# Replacements in a minibinder against a PB1 domain-containing protein

The starting design was an 82-residue minibinder that laid two helices against a PB1 domain-containing protein from Heteroscleromorpha.

Target sequence: MSLIVKASLYGNWGRPEPLETRRFSIDQEVATSFTYLTQKLAQVFSNLEADKIIVTYADADGDKVTISTDDELTEALSQFDGTIFRIAIKSKLIANYYA

Starting design: SNQFAGLSPSERRAKRRRLRKLKKRYLPRKKKRRAKWQRKLARARAGGGRGAAEAAEQAQNMVNILNVVIRKTQRDIVALAQ

Basic side chains on the binder's first helix paired with the target's Asp71 and Glu75. Its second helix ran along target Thr74, Ser78 and the loop from Phe80 to Thr83, also reaching Leu3 and Gln28. All structures and outcomes described here came from computation, not measurement.

## Round 1: Arg18Gln and Leu66Glu

Binder Arg18 formed a salt bridge with target Asp71, and Leu66 rested on target Ser78. With both replaced, the design ranked far lower and had no reliable pose. Removing a positive charge and adding a negative one probably suited this acidic surface poorly.

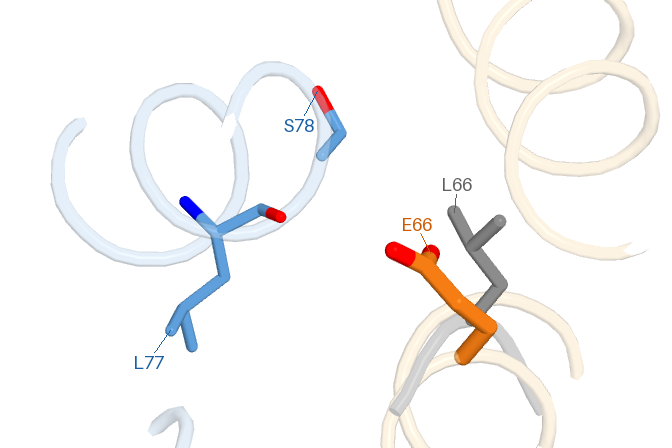
Leu66Glu near target Leu77 and Ser78, with the old side chain gray, the new one orange and target residues blue. The close-ups each come from a single predicted structure, whose polar contacts are dashed; only those that persist from model to model count as bonds in the text.

## Round 2: Lys30Thr and Ile65Ser

Binder Lys30 paired with target Glu75 and touched Ser78, while Ile65 lay against target Leu3, Gln28 and Phe80. The modelled interface deteriorated sharply, leaving the binder's placement uncertain. Serine may have been too small and polar for that largely hydrophobic patch, although the lost lysine could also have mattered.

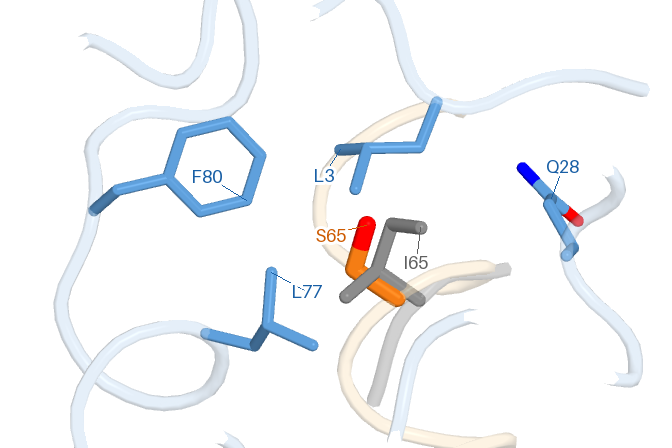
Ile65Ser, overlaid on the earlier pose, with target Leu3, Gln28, Leu77 and Phe80.

## Round 3: Ile65Met

Here binder Ile65, in contact with target Leu3, Gln28 and Phe80, was replaced alone. The design ranked higher and became the running best. Methionine kept Leu3 and Gln28 and exchanged Phe80 for Leu77, perhaps because its flexible chain adapted to the patch. Binder Gln58 and Met62 gained packing against target Asp81, while Lys72 lost its salt bridge to target Asp71.

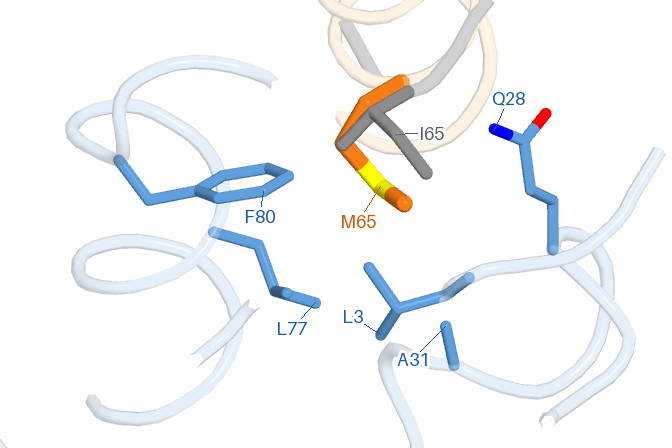
Ile65Met among target Leu3, Gln28, Leu77 and Phe80.

## Round 4: Arg71Met and Lys72Arg

In the running best, binder Arg71 paired with target Glu29, and Lys72 lay against target Thr32 and Asp70. The variant ranked far lower. Met71 found no lasting partner, Arg72 bridged to target Asp71, and the pose shifted. The first helix gained salt bridges to target Asp61 but lost those to Asp71 and Glu75, apparently a poor exchange.

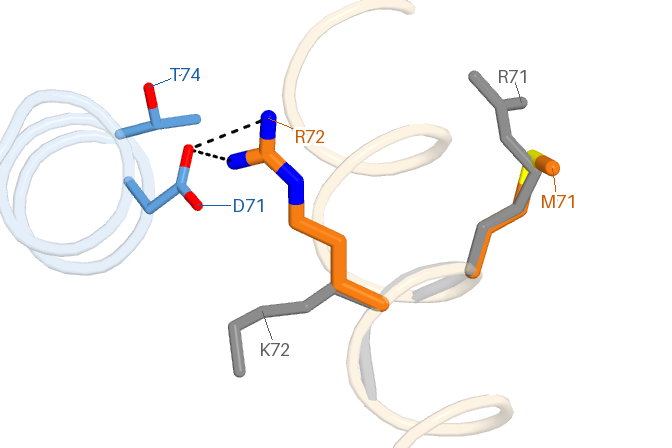
Lys72Arg and Arg71Met near target Asp71 and Thr74, with the old binder overlaid on the new pose.

## Round 5: Met62Glu and Leu66Ile

Binder Met62 covered target Phe80, Asp81 and Gly82, and Leu66 touched Ser78. Replacing them made the modelled interface much worse, with no dependable pose. Glutamate beside target Asp81 plausibly traded nonpolar packing for repulsion.

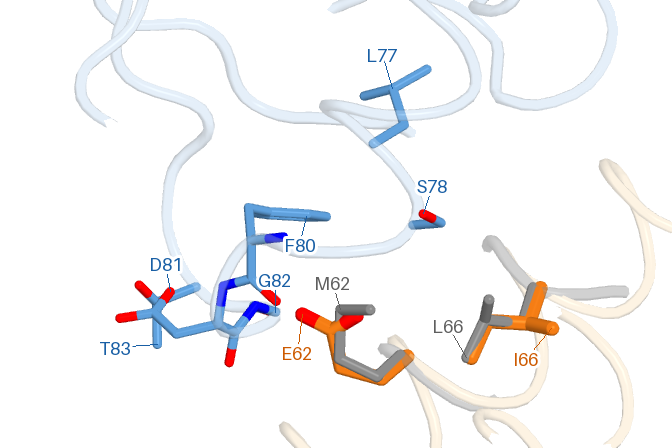
Met62Glu and Leu66Ile, overlaid on the earlier pose, near target Ser78, Phe80 and Asp81.

## Round 6: Lys72Ser

Binder Lys72 reached target Thr32 and Asp70. This single replacement ranked far lower, and the binder could not be placed with confidence. Serine lacks both the reach and the positive charge that probably suited the target's Asp70 and Asp71.

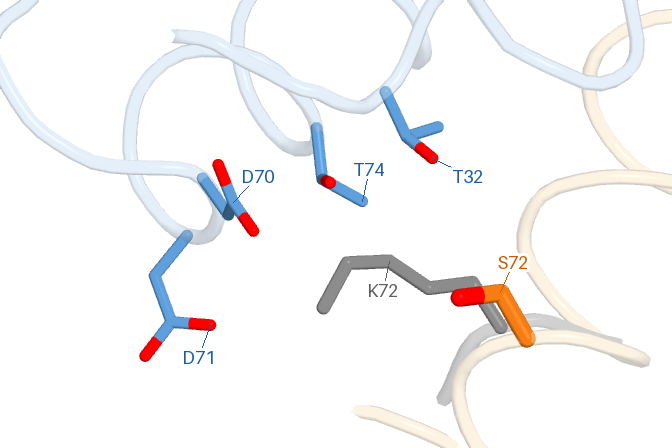
Lys72Ser, overlaid on the earlier pose, with target Thr32, Asp70, Asp71 and Thr74.

## Round 7: Met62Gln and Met65Ile

Binder Met62 lay on the target's Phe80 loop, and Met65 on Leu3, Gln28 and Leu77. A large deterioration followed, and no clear pose emerged. Since the starting design had accommodated Ile65, the polar Gln62 was the likelier cause.

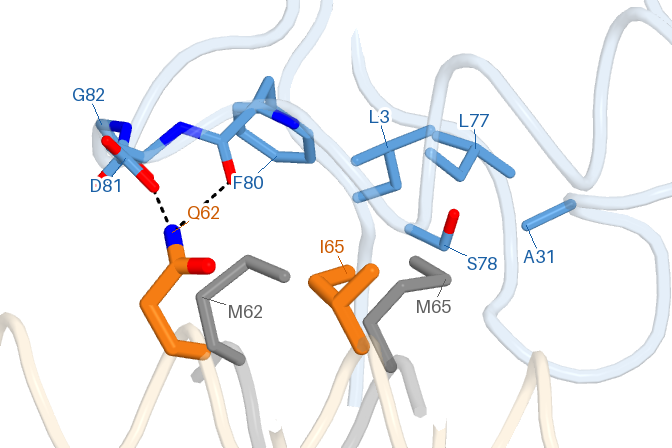
Met65Ile and Met62Gln near target Leu3, Leu77, Phe80 and Gly82.

## Round 8: Met65Trp and Leu66Ile

Binder Met65 contacted target Leu3, Gln28 and Leu77, next to Leu66 on target Ser78. The design ranked far lower and lacked a credible pose. Tryptophan may have crowded the patch, or the branching of isoleucine may have fitted badly against Ser78.

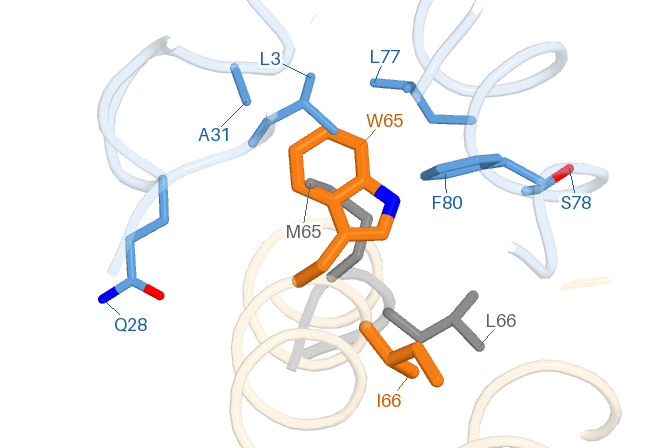
Met65Trp and Leu66Ile near target Leu3, Gln28, Leu77 and Ser78.

## Round 9: Gln58Arg and Val69Asn

Binder Gln58 hydrogen-bonded to the backbone of target Asp81 and lay along that loop, while Val69 touched target Thr74. The modelled interface deteriorated greatly, and placement became uncertain. Arginine may have disturbed the backbone bond, and asparagine offers less nonpolar surface than valine.

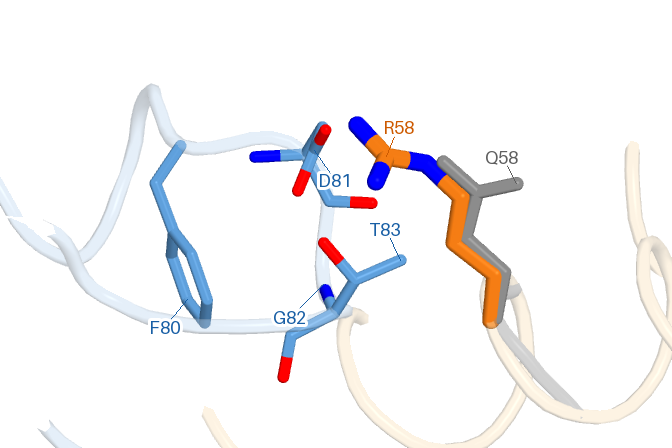
Gln58Arg, overlaid on the earlier pose, beside target Phe80 through Thr83.

## Round 10: Arg33Ala

Binder Arg33 hydrogen-bonded to the backbone of target Ser78 and leaned on Ser78 and Gln79. Alanine alone sent the design far down the ranking, without a reliable pose. A methyl group can supply neither that bond nor that reach, suggesting that Arg33 anchored the first helix.

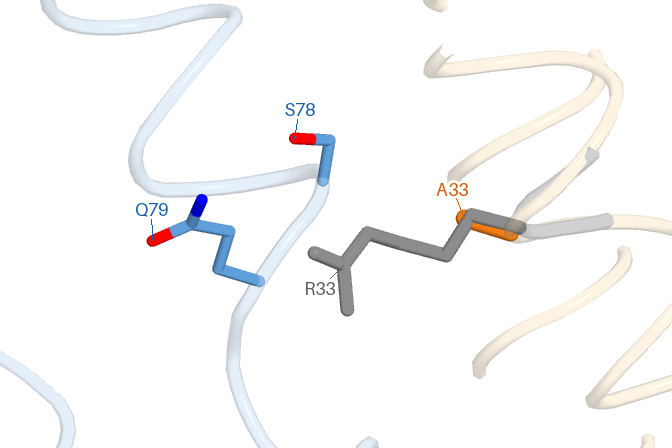
Arg33Ala, overlaid on the earlier pose, with target Ser78 and Gln79.

## Round 11: Arg29His and Asn61Lys

Binder Arg29 paired with target Glu75, and Asn61 hydrogen-bonded to the backbone of target Gly82. The result ranked far lower, with no settled placement. Histidine is mostly neutral and lysine may have overshot the backbone, so either interaction could have been lost.

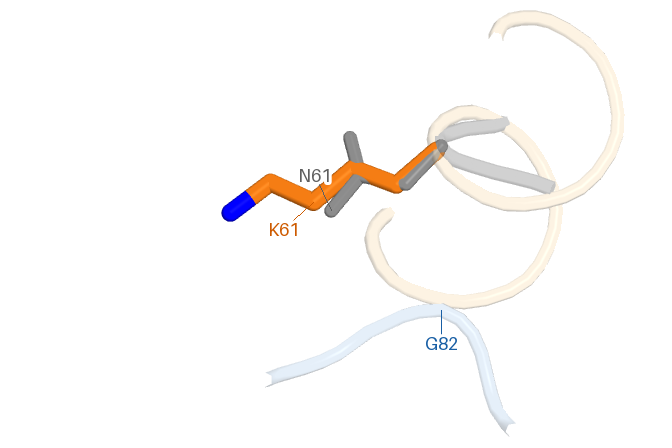
Asn61Lys, overlaid on the earlier pose, beside target Gly82.

## Round 12: Arg18Ala, Arg29Lys and Lys30Phe

Binder Arg18 paired with target Asp71, and both Arg29 and Lys30 with Glu75. The modelled interface improved, and all three replacements entered the running best. Ala18 made no lasting contact, Lys29 kept the Glu75 bridge, and Phe30 settled on target Thr74 and Ser78. Binder Lys72 regained its bridge to target Asp71. Aromatic packing may have been worth more than another charge at Glu75, though no replacement was tested alone.

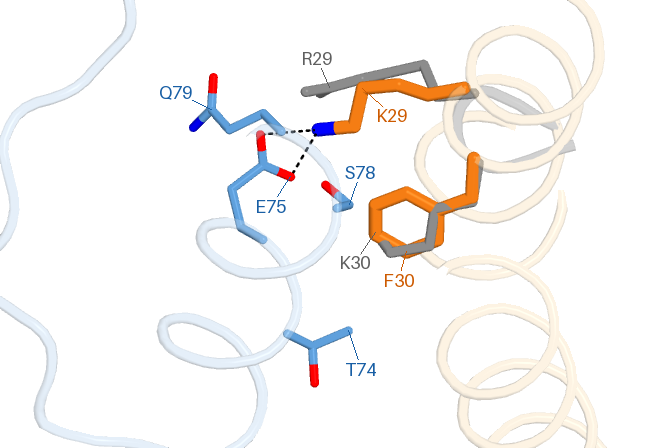
Lys30Phe and Arg29Lys near target Thr74, Glu75 and Ser78.

## Round 13: Phe30Leu and Arg33Ala

Binder Phe30 covered target Thr74 and Ser78, while Arg33 now bonded to both Glu75 and Ser78. The variant ranked far lower and had no trustworthy pose. Arg33Ala had been damaging by itself, so little could be inferred about leucine.

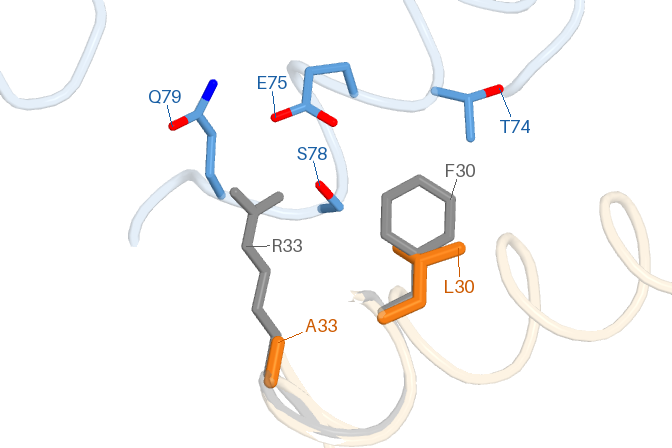
Phe30Leu and Arg33Ala, overlaid on the earlier pose, near target Thr74, Glu75 and Ser78.

## Round 14: Trp37Arg and Val69Tyr

Binder Trp37 lay against target Asp81, and Val69 against Thr74. The modelled interface deteriorated severely, with no convincing placement. Tyrosine may have been too large for valine's space, and arginine's charge may not have compensated for the lost ring.

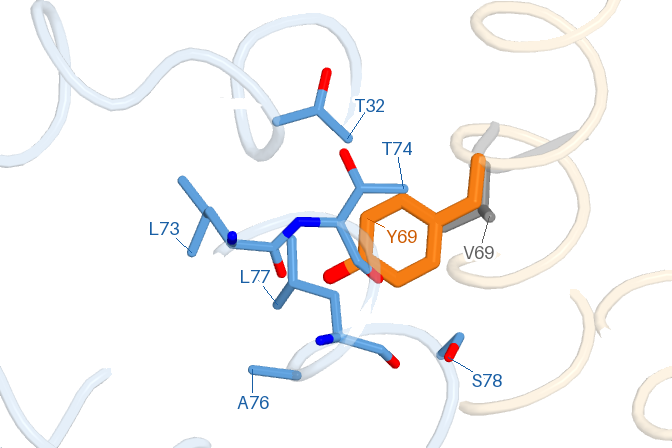
Val69Tyr, overlaid on the earlier pose, near target Thr32, Thr74 and Leu77.

## Round 15: Arg33Lys and Met65His

Binder Arg33 engaged target Glu75 and Ser78, and Met65 touched target Leu3 and Leu77. This pair ranked far lower, leaving the pose unresolved. Lysine retains the charge but may not bridge two partners as arginine can, and histidine is rather polar for a site between leucines.

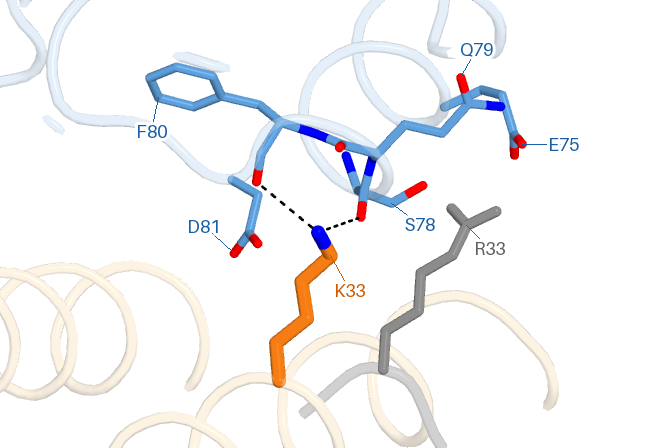
Arg33Lys near target Glu75, Ser78 and Gln79.

## Round 16: Phe30Tyr and Met65Ile

Binder Phe30 rested on target Thr74 and Ser78, and Met65 on Leu3 and Leu77. The design ranked higher, and both replacements were carried forward. Tyr30 kept the ring's packing and added a hydrogen bond to target Glu75, while Ile65 touched Leu77 and Phe80. Binder Asn61 gained a hydrogen bond to target Gln28 but lost packing on Gly82. Because methionine had outranked isoleucine earlier, either the tyrosine carried the gain or the preference at position 65 depended on its surroundings.

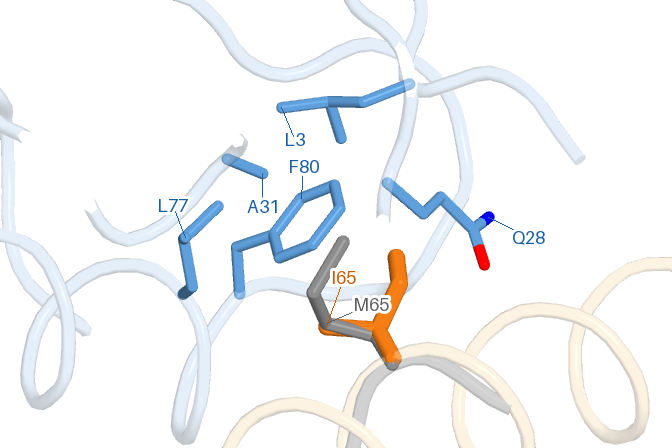
Met65Ile among target Leu3, Gln28, Leu77 and Phe80.

## Round 17: Tyr30Phe, Arg33Met and Leu66Tyr

Binder Tyr30 and Arg33 both bonded to target Glu75 and, like Leu66, touched Ser78. The modelled interface became far poorer, and no firm pose remained. Phenylalanine had been accommodated before, so suspicion fell on the lost arginine or the bulk of Tyr66.

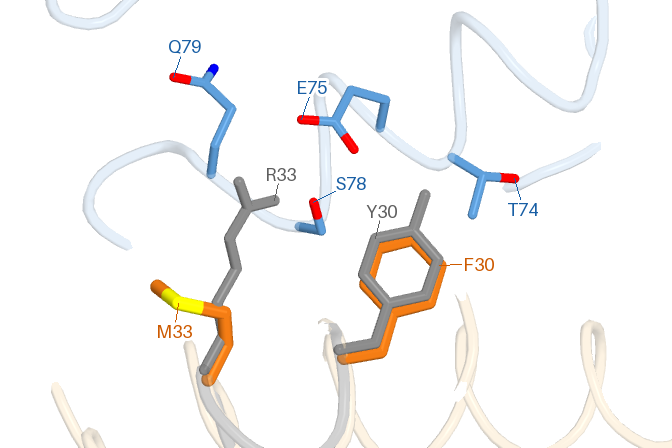
Tyr30Phe and Arg33Met, overlaid on the earlier pose, near target Glu75 and Ser78.

## Round 18: Ala18Arg and Tyr26Asp

Neither binder Ala18 nor Tyr26 touched the target consistently. With both replaced, the design ranked higher and became the running best. Arg18 restored the salt bridge to target Asp71, a plausible source of the gain, and binder Lys72 gained contact with target Thr74. Asp26 found no steady partner, so the contacts did not explain any effect it had.

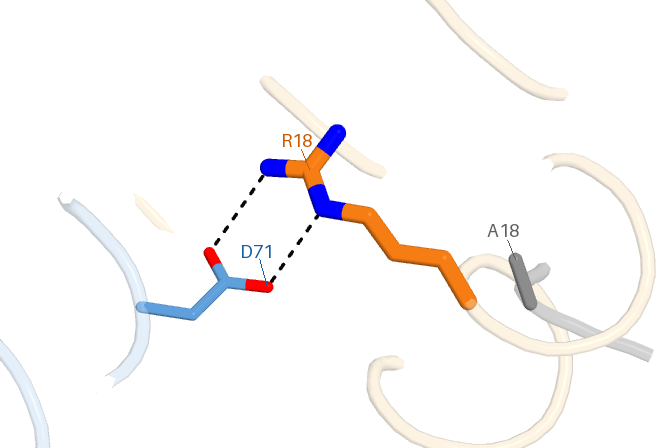
Ala18Arg beside target Asp71.

## The final design

The round 18 design was the overall best. It ranked far higher than the start and had a confidently predicted interface, with the net replacements Tyr26Asp, Arg29Lys and Lys30Tyr.

Final design: SNQFAGLSPSERRAKRRRLRKLKKRDLPKYKKRRAKWQRKLARARAGGGRGAAEAAEQAQNMVNILNVVIRKTQRDIVALAQ

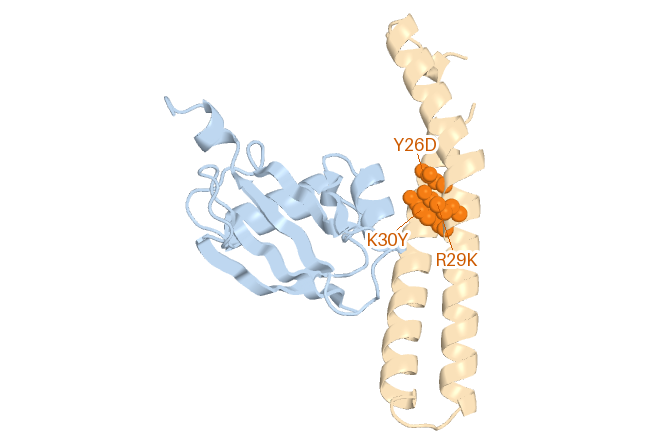
The final complex, with the target pale blue, the binder pale orange and side chains that differ from the start as orange spheres.

## What this target wants from a binder

The predictions favored positive side chains facing the target's acids: binder Arg18 and Lys72 at Asp71, Lys29 and Arg33 at Glu75, and Arg71 at Glu29. Single replacements gave the clearest support to Arg33 and Lys72, whereas Arg18 could be spared in one context. At binder position 30, the favored designs placed an aromatic ring over target Thr74 and Ser78, with tyrosine also bonding to Glu75.

On the second helix, the predictions favored moderately sized nonpolar residues: Met62 on the target's Phe80 loop, isoleucine or methionine at 65 near target Leu77, Leu66 on Ser78 and Val69 on Thr74. Binder Gln58 and Asn61 supplied hydrogen bonds to the loop's backbone, and Trp37 covered target Asp81.

The predictions argued against shortening binder residue 33 or 72. They also disfavored polar residues at 62, 65, 66 or 69 and large rings at 65, 66 or 69, though that evidence came only from combined replacements.